Recognition of a cupin domain by a nanobody

A glutamate on a β-strand marks this site, meeting charged, polar and aromatic side chains of the starting nanobody at once. It belongs to the target, an (S)-ureidoglycine aminohydrolase cupin domain-containing protein from Gammaproteobacteria.

Target sequence: MNIEKLIDVNQQNAEKEVYLPDQEKIASGNPEQGIWNVFSSKDEKFNAGIWDSQAGKWQVSYSEDEYCVILEGGSIIHDKDGNTKTVKAGDHFMVPAGFSGDWEVPNYCKKSM

Starting nanobody: QVQLQESGGGLVQPGGSLRLSCAASGFTLNRAAVSWVRQAPGEGREWVSRISALEGKTYYADSVKGRFTIARDNVKNTLYLLMDSLKSDDTAVYYCARGDYDHSLKLQYRYWGQGTQVTVSS

Modelled complex:
Amino acid sequence: MNIEKLIDVNQQNAEKEVYLPDQEKIASGNPEQGIWNVFSSKDEKFNAGIWDSQAGKWQVSYSEDEYCVILEGGSIIHDKDGNTKTVKAGDHFMVPAGFSGDWEVPNYCKKSM
Amino acid sequence: QVQLQESGGGLVQPGGSLRLSCAASGFTLNRAAVSWVRQAPGEGREWVSRISALEGKTYYADSVKGRFTIARDNVKNTLYLLMDSLKSDDTAVYYCARGDYDHSLKLQYRYWGQGTQVTVSS
């Protein structure tokens, strides 16, 4: 396999998909999201790419584990008990499958995942 | 609440054409990624085509590229699949499905129609 088969995980290597959570799941703002799925394994068990979101707060429920690296801006993640985690550029963390709560973007957030 | 209802399937000869419709209710069609997915007898589901939220970018599986056209009518809240140059390999139940990313890169299809049968036989 040649070095040219290596894939940089950046926005230039995928087309942007636009996504909005259902309105009934949005607590505040208009969190229009961009999704750049750069790589998927043949069995689709592993995916890598870029995500961003405009300001807003919406309900989330994870059925898969997600590794996150915050590239720009930040987020506040809320669990169902009212606890929060604040993340900013340079932070990296896992969201394990089964997590649910709210994801809040105060201004803007971009992450690699 | 969210509902998808396909119609327009039927029996058609090889080389023929058919238009499938998917009426959406409970959501605004152009705010979601919506796909056609098909399932041939004894086979798994095969993704066919998708139209993206808002901008309406279209994507096709290699097996249908150049023969099928996905289209969206935002006034009627209806998705279409225009199928030309049909082959026996296109015989399947065709489903309309709404995709959600749910804060991930992977598009997850949580809402499905009941399907419409397309049969291509001579």
């Amino acid at each position: 396999m040649n070095i040219e088969k290596l894939i940089d995980v950046n926005q230039q290597n995928a087309e942007k998909e636009v996504y909005l959570p259902d309105q009934e799941k949005i607590a505040s703002g208009n969190p229009e999201q961009g999704i750049w799925n750069v790589f998927s394994s043949k069995d689709e068990k592993f995916n890598a790419g870029i995500w961003d979101s405009q300001a807003g707060k919406w309900q989330v429920s994870y059925s898969e584990d997600e590794y996150c690296v915050i590239l720009e801006g930040g987020s506040i993640i809320h669990d169902k008990d009212g606890n929060t985690k604040t993340v900013k550029a340079g932070d990296h963390f896992m969201v394990p499958a089964g997590f649910s709560g709210d994801w809040e973007v105060p201004n803007y957030c971009k992450k690699s995942m | 609440q969210v509902q998808l209802q396909e119609s327009g399937g039927g029996l058609v000869q090889p080389g023929g054409s058919l238009r499938l419709s998917c009426a959406a209710s409970g959501f605004t069609l152009n705010r979601a990624a919506v796909s056609w997915v098909r399932q041939a007898p004894g086979e798994g589901r095969e993704w066919v085509s998708r139209i993206s939220a808002l901008e309406g970018k279209t994507y096709y599986a290699d097996s249908v590229k150049g023969r099928f056209t996905i289209a969206r009518d935002n006034v009627k809240n209806t998705l279409y699949l225009l199928m030309d140059s049909l082959k026996s390999d296109d015989t399947a139940v065709y489903y309309c499905a709404r995709g959600d990313y749910d804060h991930s890169l992977k598009l997850q299809y949580r809402y499905w129609g009941q399907g419409t049968q397309v049969t291509v036989s001579s």

Numbering is sequential along each chain, without an antibody scheme. The glutamate, target E17, meets binder R50 and Y59 in CDR2 and Y101 in CDR3. All structures are computed, and every effect reflects a prediction model's rating of the interface rather than a measurement.

Step 1. A33S+S52T+Y101F ranks better than the starting design and becomes the current lead. With its extra methyl group, T52 in CDR2 rests against target E17, which serine only grazed. F101 sheds a hydroxyl but still lies against target E17, Y19 and I35, while position 33 stays peripheral. No single mutation can be credited.

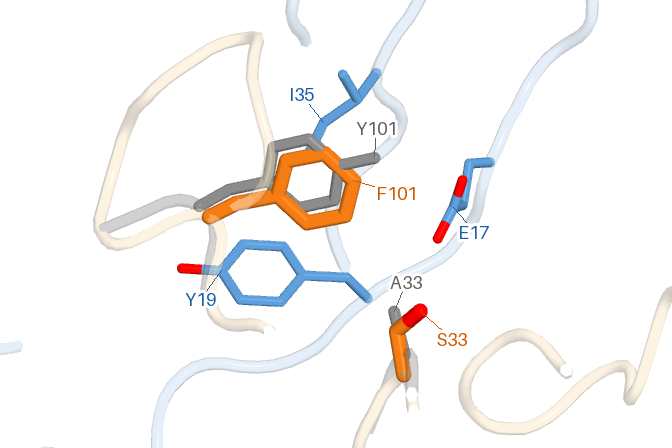
Y101F and A33S, with old side chains in gray, new ones in orange, and target E17, Y19 and I35 in blue. These views use one predicted model apiece and draw its polar contacts as dashes; the text goes by what most predictions agree on, which may be fewer bonds.

Step 2. R31V+S104I scores below the current lead. In CDR1, R31 lies along target L20 and Q23 and hydrogen-bonds to the P21 backbone, whereas the short, nonpolar valine merely brushes L20. I104 in CDR3 makes only glancing contacts, apparently too little to compensate.

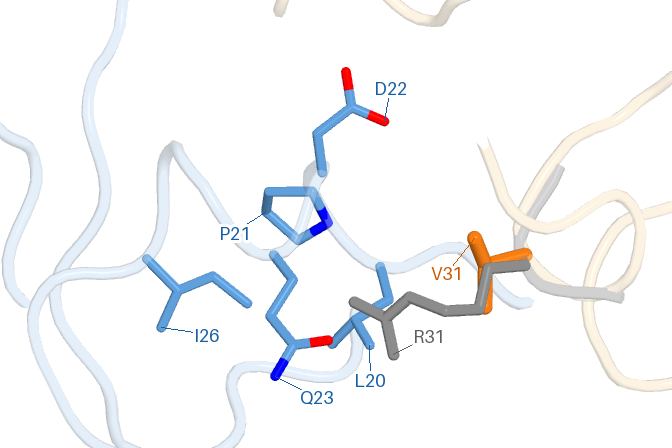
R31V beside target L20, P21, D22 and Q23.

Step 3. A32Y+H103N is predicted to strengthen binding and is carried forward. Y32 gives CDR1 a hydrogen bond to target D22, where alanine had no stable contact. In CDR3, N103 gives up histidine's contacts with target W51, W58, W103 and K111, but stays against V60 and Y62 and bonds to the S61 backbone. The new bonds may outweigh these losses and the lapsed salt bridges of binder R98 and D102.

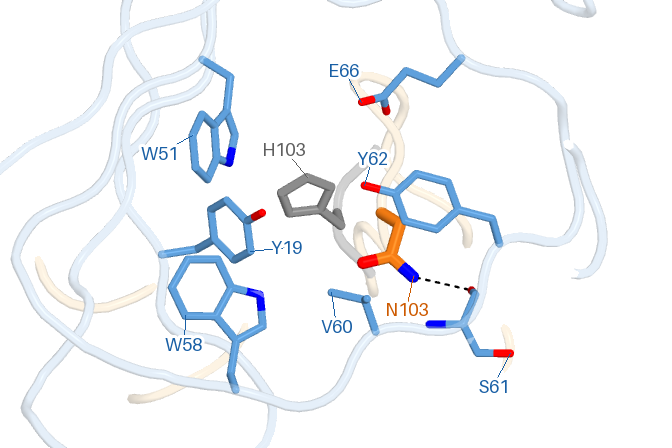
H103N among target W51, W58, V60, S61 and Y62.

Step 4. With R31Y+F101H+S104Y, computed binding goes down sharply. Y31 keeps target L20 but loses P21 and Q23, and the more polar H101 leaves E17. Y104 gains hydrogen bonds to target S63 and E64, so added bonds alone do not guarantee improvement.

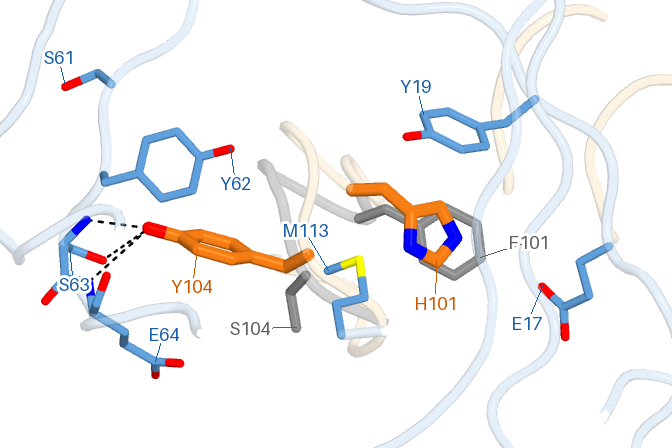
S104Y and F101H with target E17, Y19, Y62, S63 and E64.

Step 5. L54F+F101K+L105R ranks far worse. L105 in CDR3 nestles among target I35, N37, N47, A48, G49 and M113; arginine retains only N47 and turns toward E64 and D65. K101 loses target E17, and F54 in CDR2 trades L20 and E32 for V18. Placing charges at two hydrophobic positions is a plausible cause.

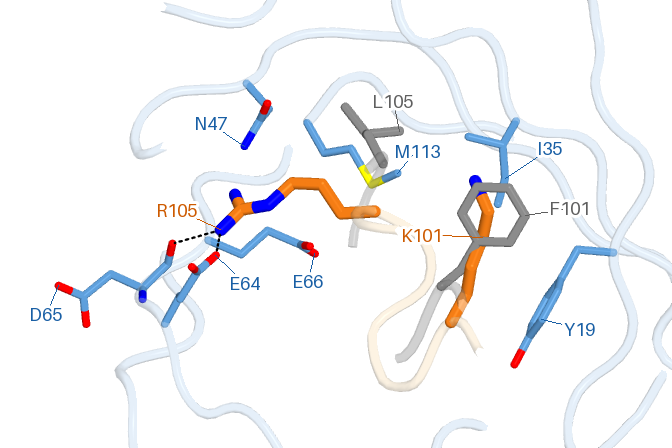
L105R and F101K with target Y19, I35, N47, E64 and D65.

Step 6. Y32R+L105I scores about level with the current lead, which stays. I105 reproduces leucine's contacts, including the backbone hydrogen bond to target N37, as suits a similar aliphatic residue. R32 forms a salt bridge with target D22, but neighbouring binder R31 loses its contacts, perhaps cancelling the gain.

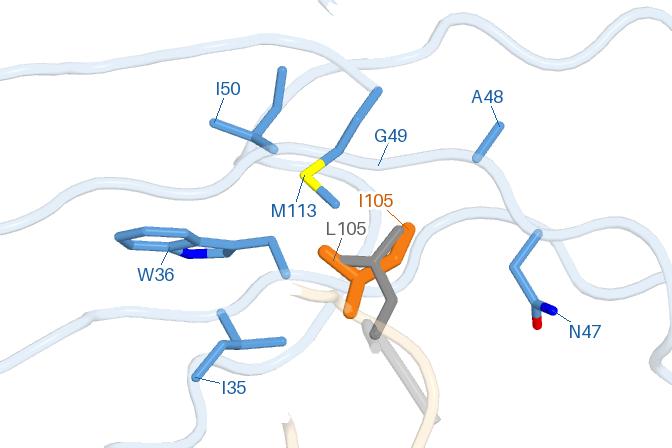
L105I among target I35, N47, A48, G49 and M113.

Step 7. A53G+F101R is predicted to weaken binding greatly. Glycine removes CDR2's light touch at position 53 on target V18 and Y19. R101 keeps target Y19 and I35 and even forms a salt bridge with E17, although binder R31 and N103 lose some packing. The contacts do not readily explain so large a drop.

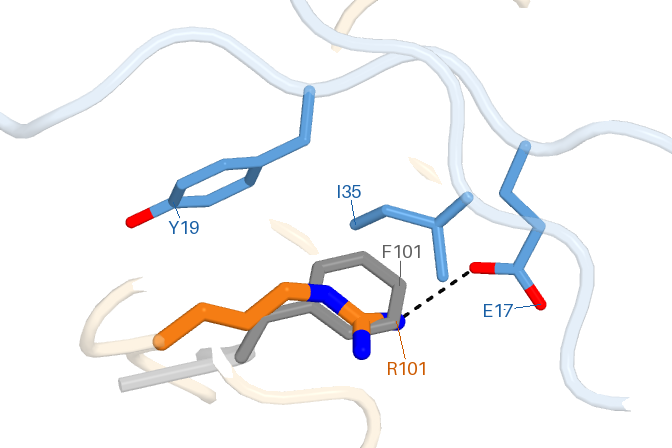
F101R beside target E17, Y19 and I35.

Step 8. R50Y+F101T+K106W scores far below the current lead, and the model cannot place the binder reliably. In the lead, R50 pairs with target E17, F101 covers Y19 and I35, and K106 in CDR3 skims E44 and N47. Removing both the charge and the ring may undermine the interface, but the new contacts are unknown.

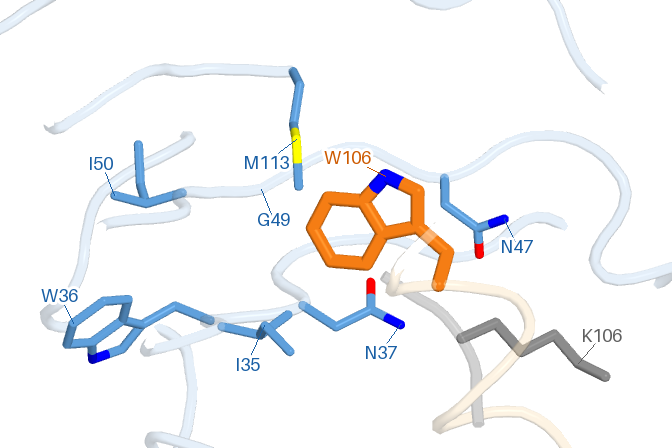
K106W with target I35, N37, N47 and M113.

Step 9. Y32A+S33A+V34M leaves computed binding essentially unchanged and is not kept. Within CDR1, A33 still grazes target E17, and position 34 remains out of contact. The Y32 hydrogen bond to target D22 disappears while binder R98 regains its salt bridge there, suggesting that D22 can take either partner.

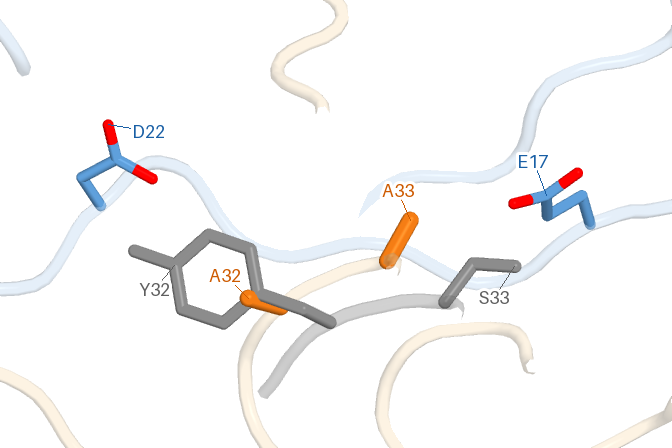
Y32A and A33's replacement of serine (S33A) beside target E17 and D22.

Step 10. R98K+S104F+K106L ranks far worse. All three CDR3 positions make closer contact: K98 with target D22, F104 with E64, and L106 with E44 and N47. Yet binder R31 lets go of target L20, P21 and Q23. Bulk at 104 may shift the binder at CDR1's expense.

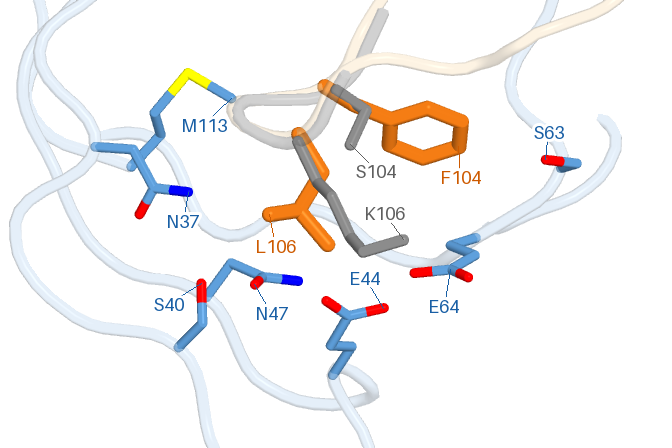
K106L and S104F with target E44, N47, S63 and E64.

Step 11. Computed binding goes down with Y32A+F101R+N103H. A32 drops the hydrogen bond to target D22, H103 recovers the target's tryptophans but loses the S61 backbone, and R101 again pairs with E17. Together with step 7, this suggests that a complementary charge is no substitute for the phenyl ring.

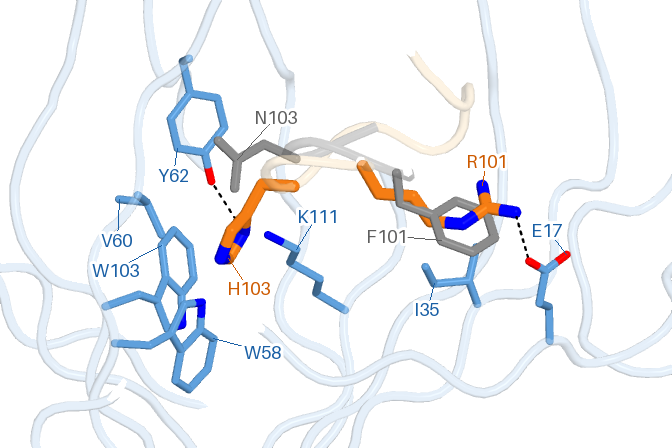
N103H and F101R with target E17, I35, W58, V60 and Y62.

Step 12. N103H+Q108P scores far below the current lead, with no dependable model of the complex. It removes the asparagine that bonds to target S61, while Q108 has no lasting contact to lose. Since earlier leads accommodate H103, distortion of CDR3 by proline is a reasonable, unproven explanation.

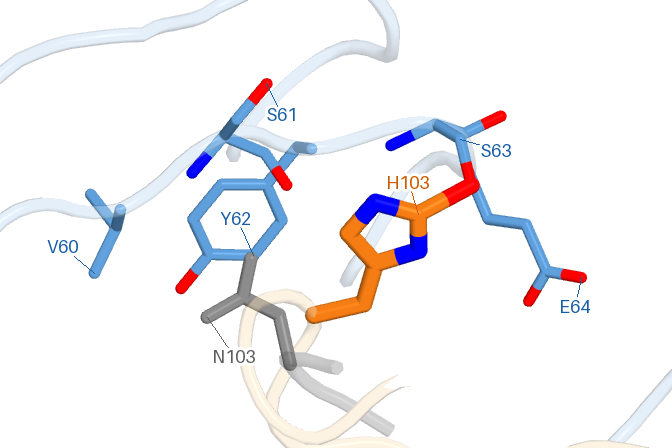
N103H with target V60, S61 and Y62.

Step 13. Y32F+S33D+F101V is predicted to weaken binding severely, and the binder's placement becomes uncertain. F32 lacks the hydroxyl that bonds to target D22, D33 puts an acid where serine bordered target E17, and V101 offers less surface than a ring. Any of these could contribute.

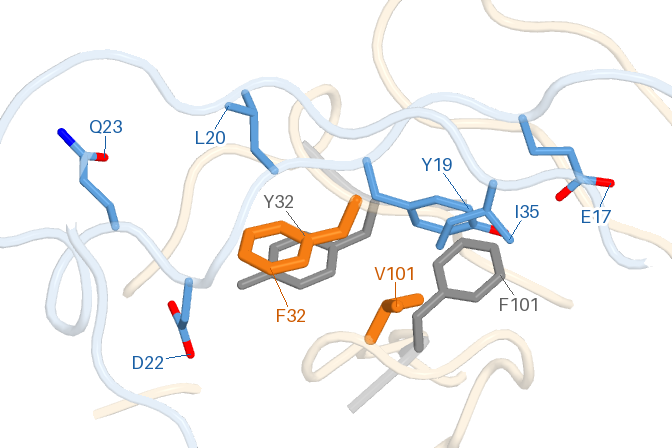
F101V and Y32F with target E17, Y19, D22 and I35.

Step 14. R50Y+A53Y ranks worse. Y50 replaces the salt bridge to target E17 with a neutral hydrogen bond and packing. The larger Y53 reaches target Y19 and L20, but binder L54 loses L20 and binder E55 loses V18. Lost charge pairing and crowding within CDR2 are both possible causes.

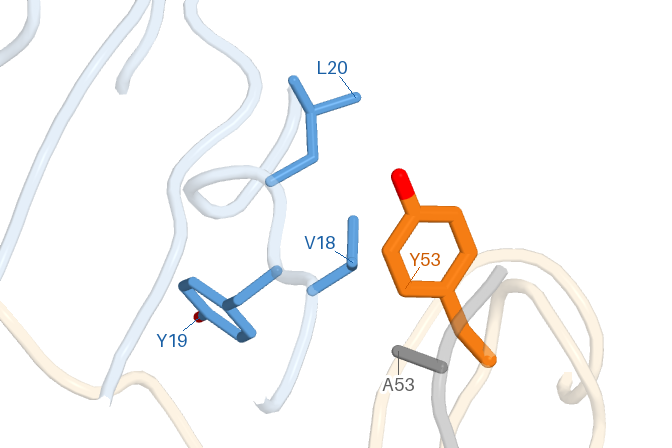
A53Y beside target V18, Y19 and L20.

Step 15. With L29I+S104G+K106L, computed binding goes up, and this design becomes the current lead. L106 settles against target E44, which lysine only skimmed; G104 makes marginal contact, and I29 in CDR1 has no steady partner. K106L also appears in step 10 beside a bulky F104, so glycine may give the loop the freedom to use it.

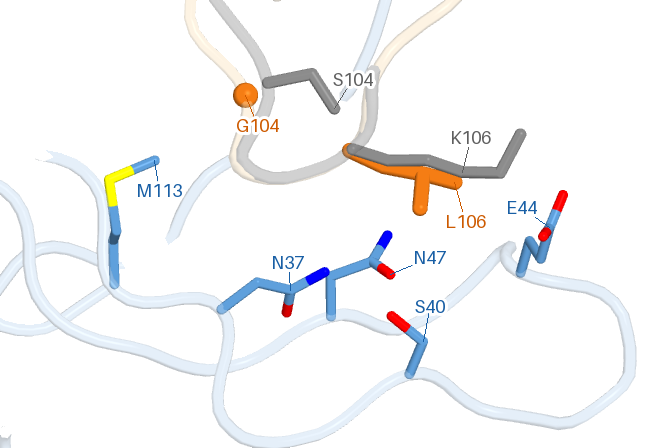
K106L and S104G with target E44, N47 and M113.

Step 16. K57R+F101Y+G104S scores below the new lead. In CDR2, R57 exchanges a hydrogen bond to the target K16 backbone for a salt bridge with E15. Y101 hydrogen-bonds to target E17 instead of packing against it, and S104 touches the same residues as glycine. The contacts alone leave the decline unexplained.

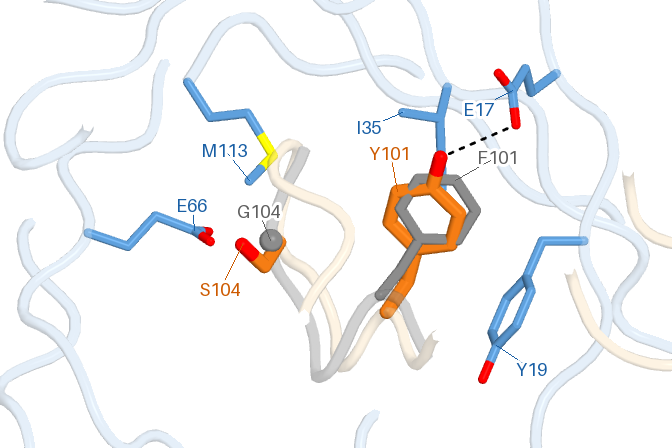
F101Y and G104S with target E17, Y19, I35 and M113.

Step 17. R31Q+F101Y+L106F is predicted to weaken binding. Q31 forfeits arginine's hold on target L20, P21 and Q23, whereas F106 adds N47 to its contact with E44. Y101 again bonds to target E17. With steps 1 and 16, this points toward phenylalanine over tyrosine, although that mutation is never tested alone.

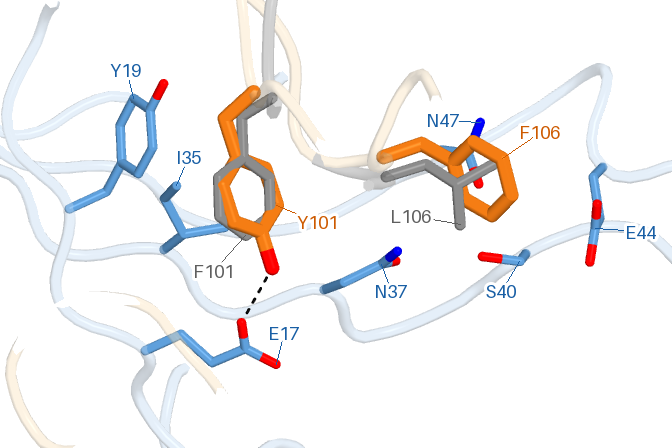
F101Y and L106F with target E17, Y19, I35, E44 and N47.

Step 18. L54I+G104N ranks worse. The β-branched I54 retains target V18, Y19 and L20 but no longer reaches E32. N104 gains a hydrogen bond to target E64, echoing the other enlarged side chains at this position, which all approach E64 in designs that score lower.

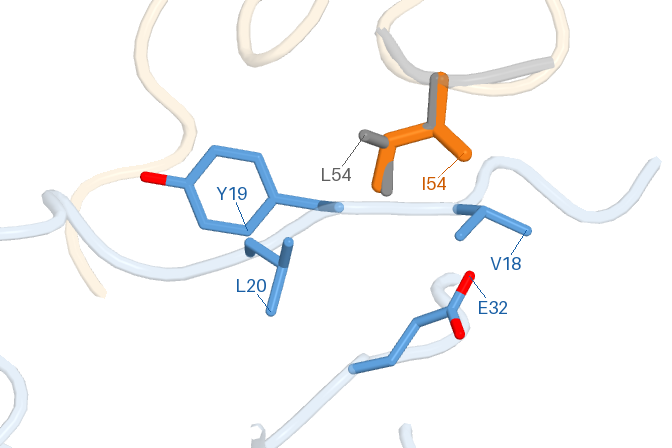
L54I beside target V18, Y19, L20 and E32.

The best design overall is the lead from step 15. It carries L29I+A32Y+A33S+S52T+Y101F+H103N+S104G+K106L, ranks far better than the start, and has a confidently predicted interface.

Final nanobody: QVQLQESGGGLVQPGGSLRLSCAASGFTINRYSVSWVRQAPGEGREWVSRITALEGKTYYADSVKGRFTIARDNVKNTLYLLMDSLKSDDTAVYYCARGDFDNGLLLQYRYWGQGTQVTVSS

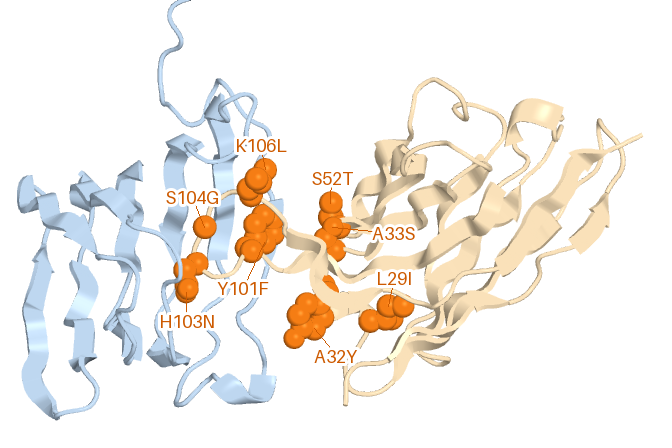
The final complex, with the target in pale blue, the binder in pale orange, and side chains that differ from the start as orange spheres.

Because mutations come in groups, the preferences of individual positions remain inferences. Around target E17, the predictions favor a positive charge from binder R50, packing from T52, and a plain aromatic ring at 101 that also covers target Y19 and I35. They favor arginine at 31 against target L20, P21 and Q23, and leucine at 54 spanning V18 to L20 and E32. Target D22 appears to accept several polar partners.

In CDR3, the predictions favor leucine or isoleucine at 105, against the target patch from I35 and N37 to G49 and M113. The best-ranked surroundings are asparagine at 103 for the target S61 backbone, glycine at 104, and leucine at 106 against target E44. They argue against charged, polar or small residues at 101, bulk at 104, arginine at 105, proline at 108, and replacing R31 or R50. A new salt bridge or hydrogen bond is seldom predicted to help here when it displaces established packing.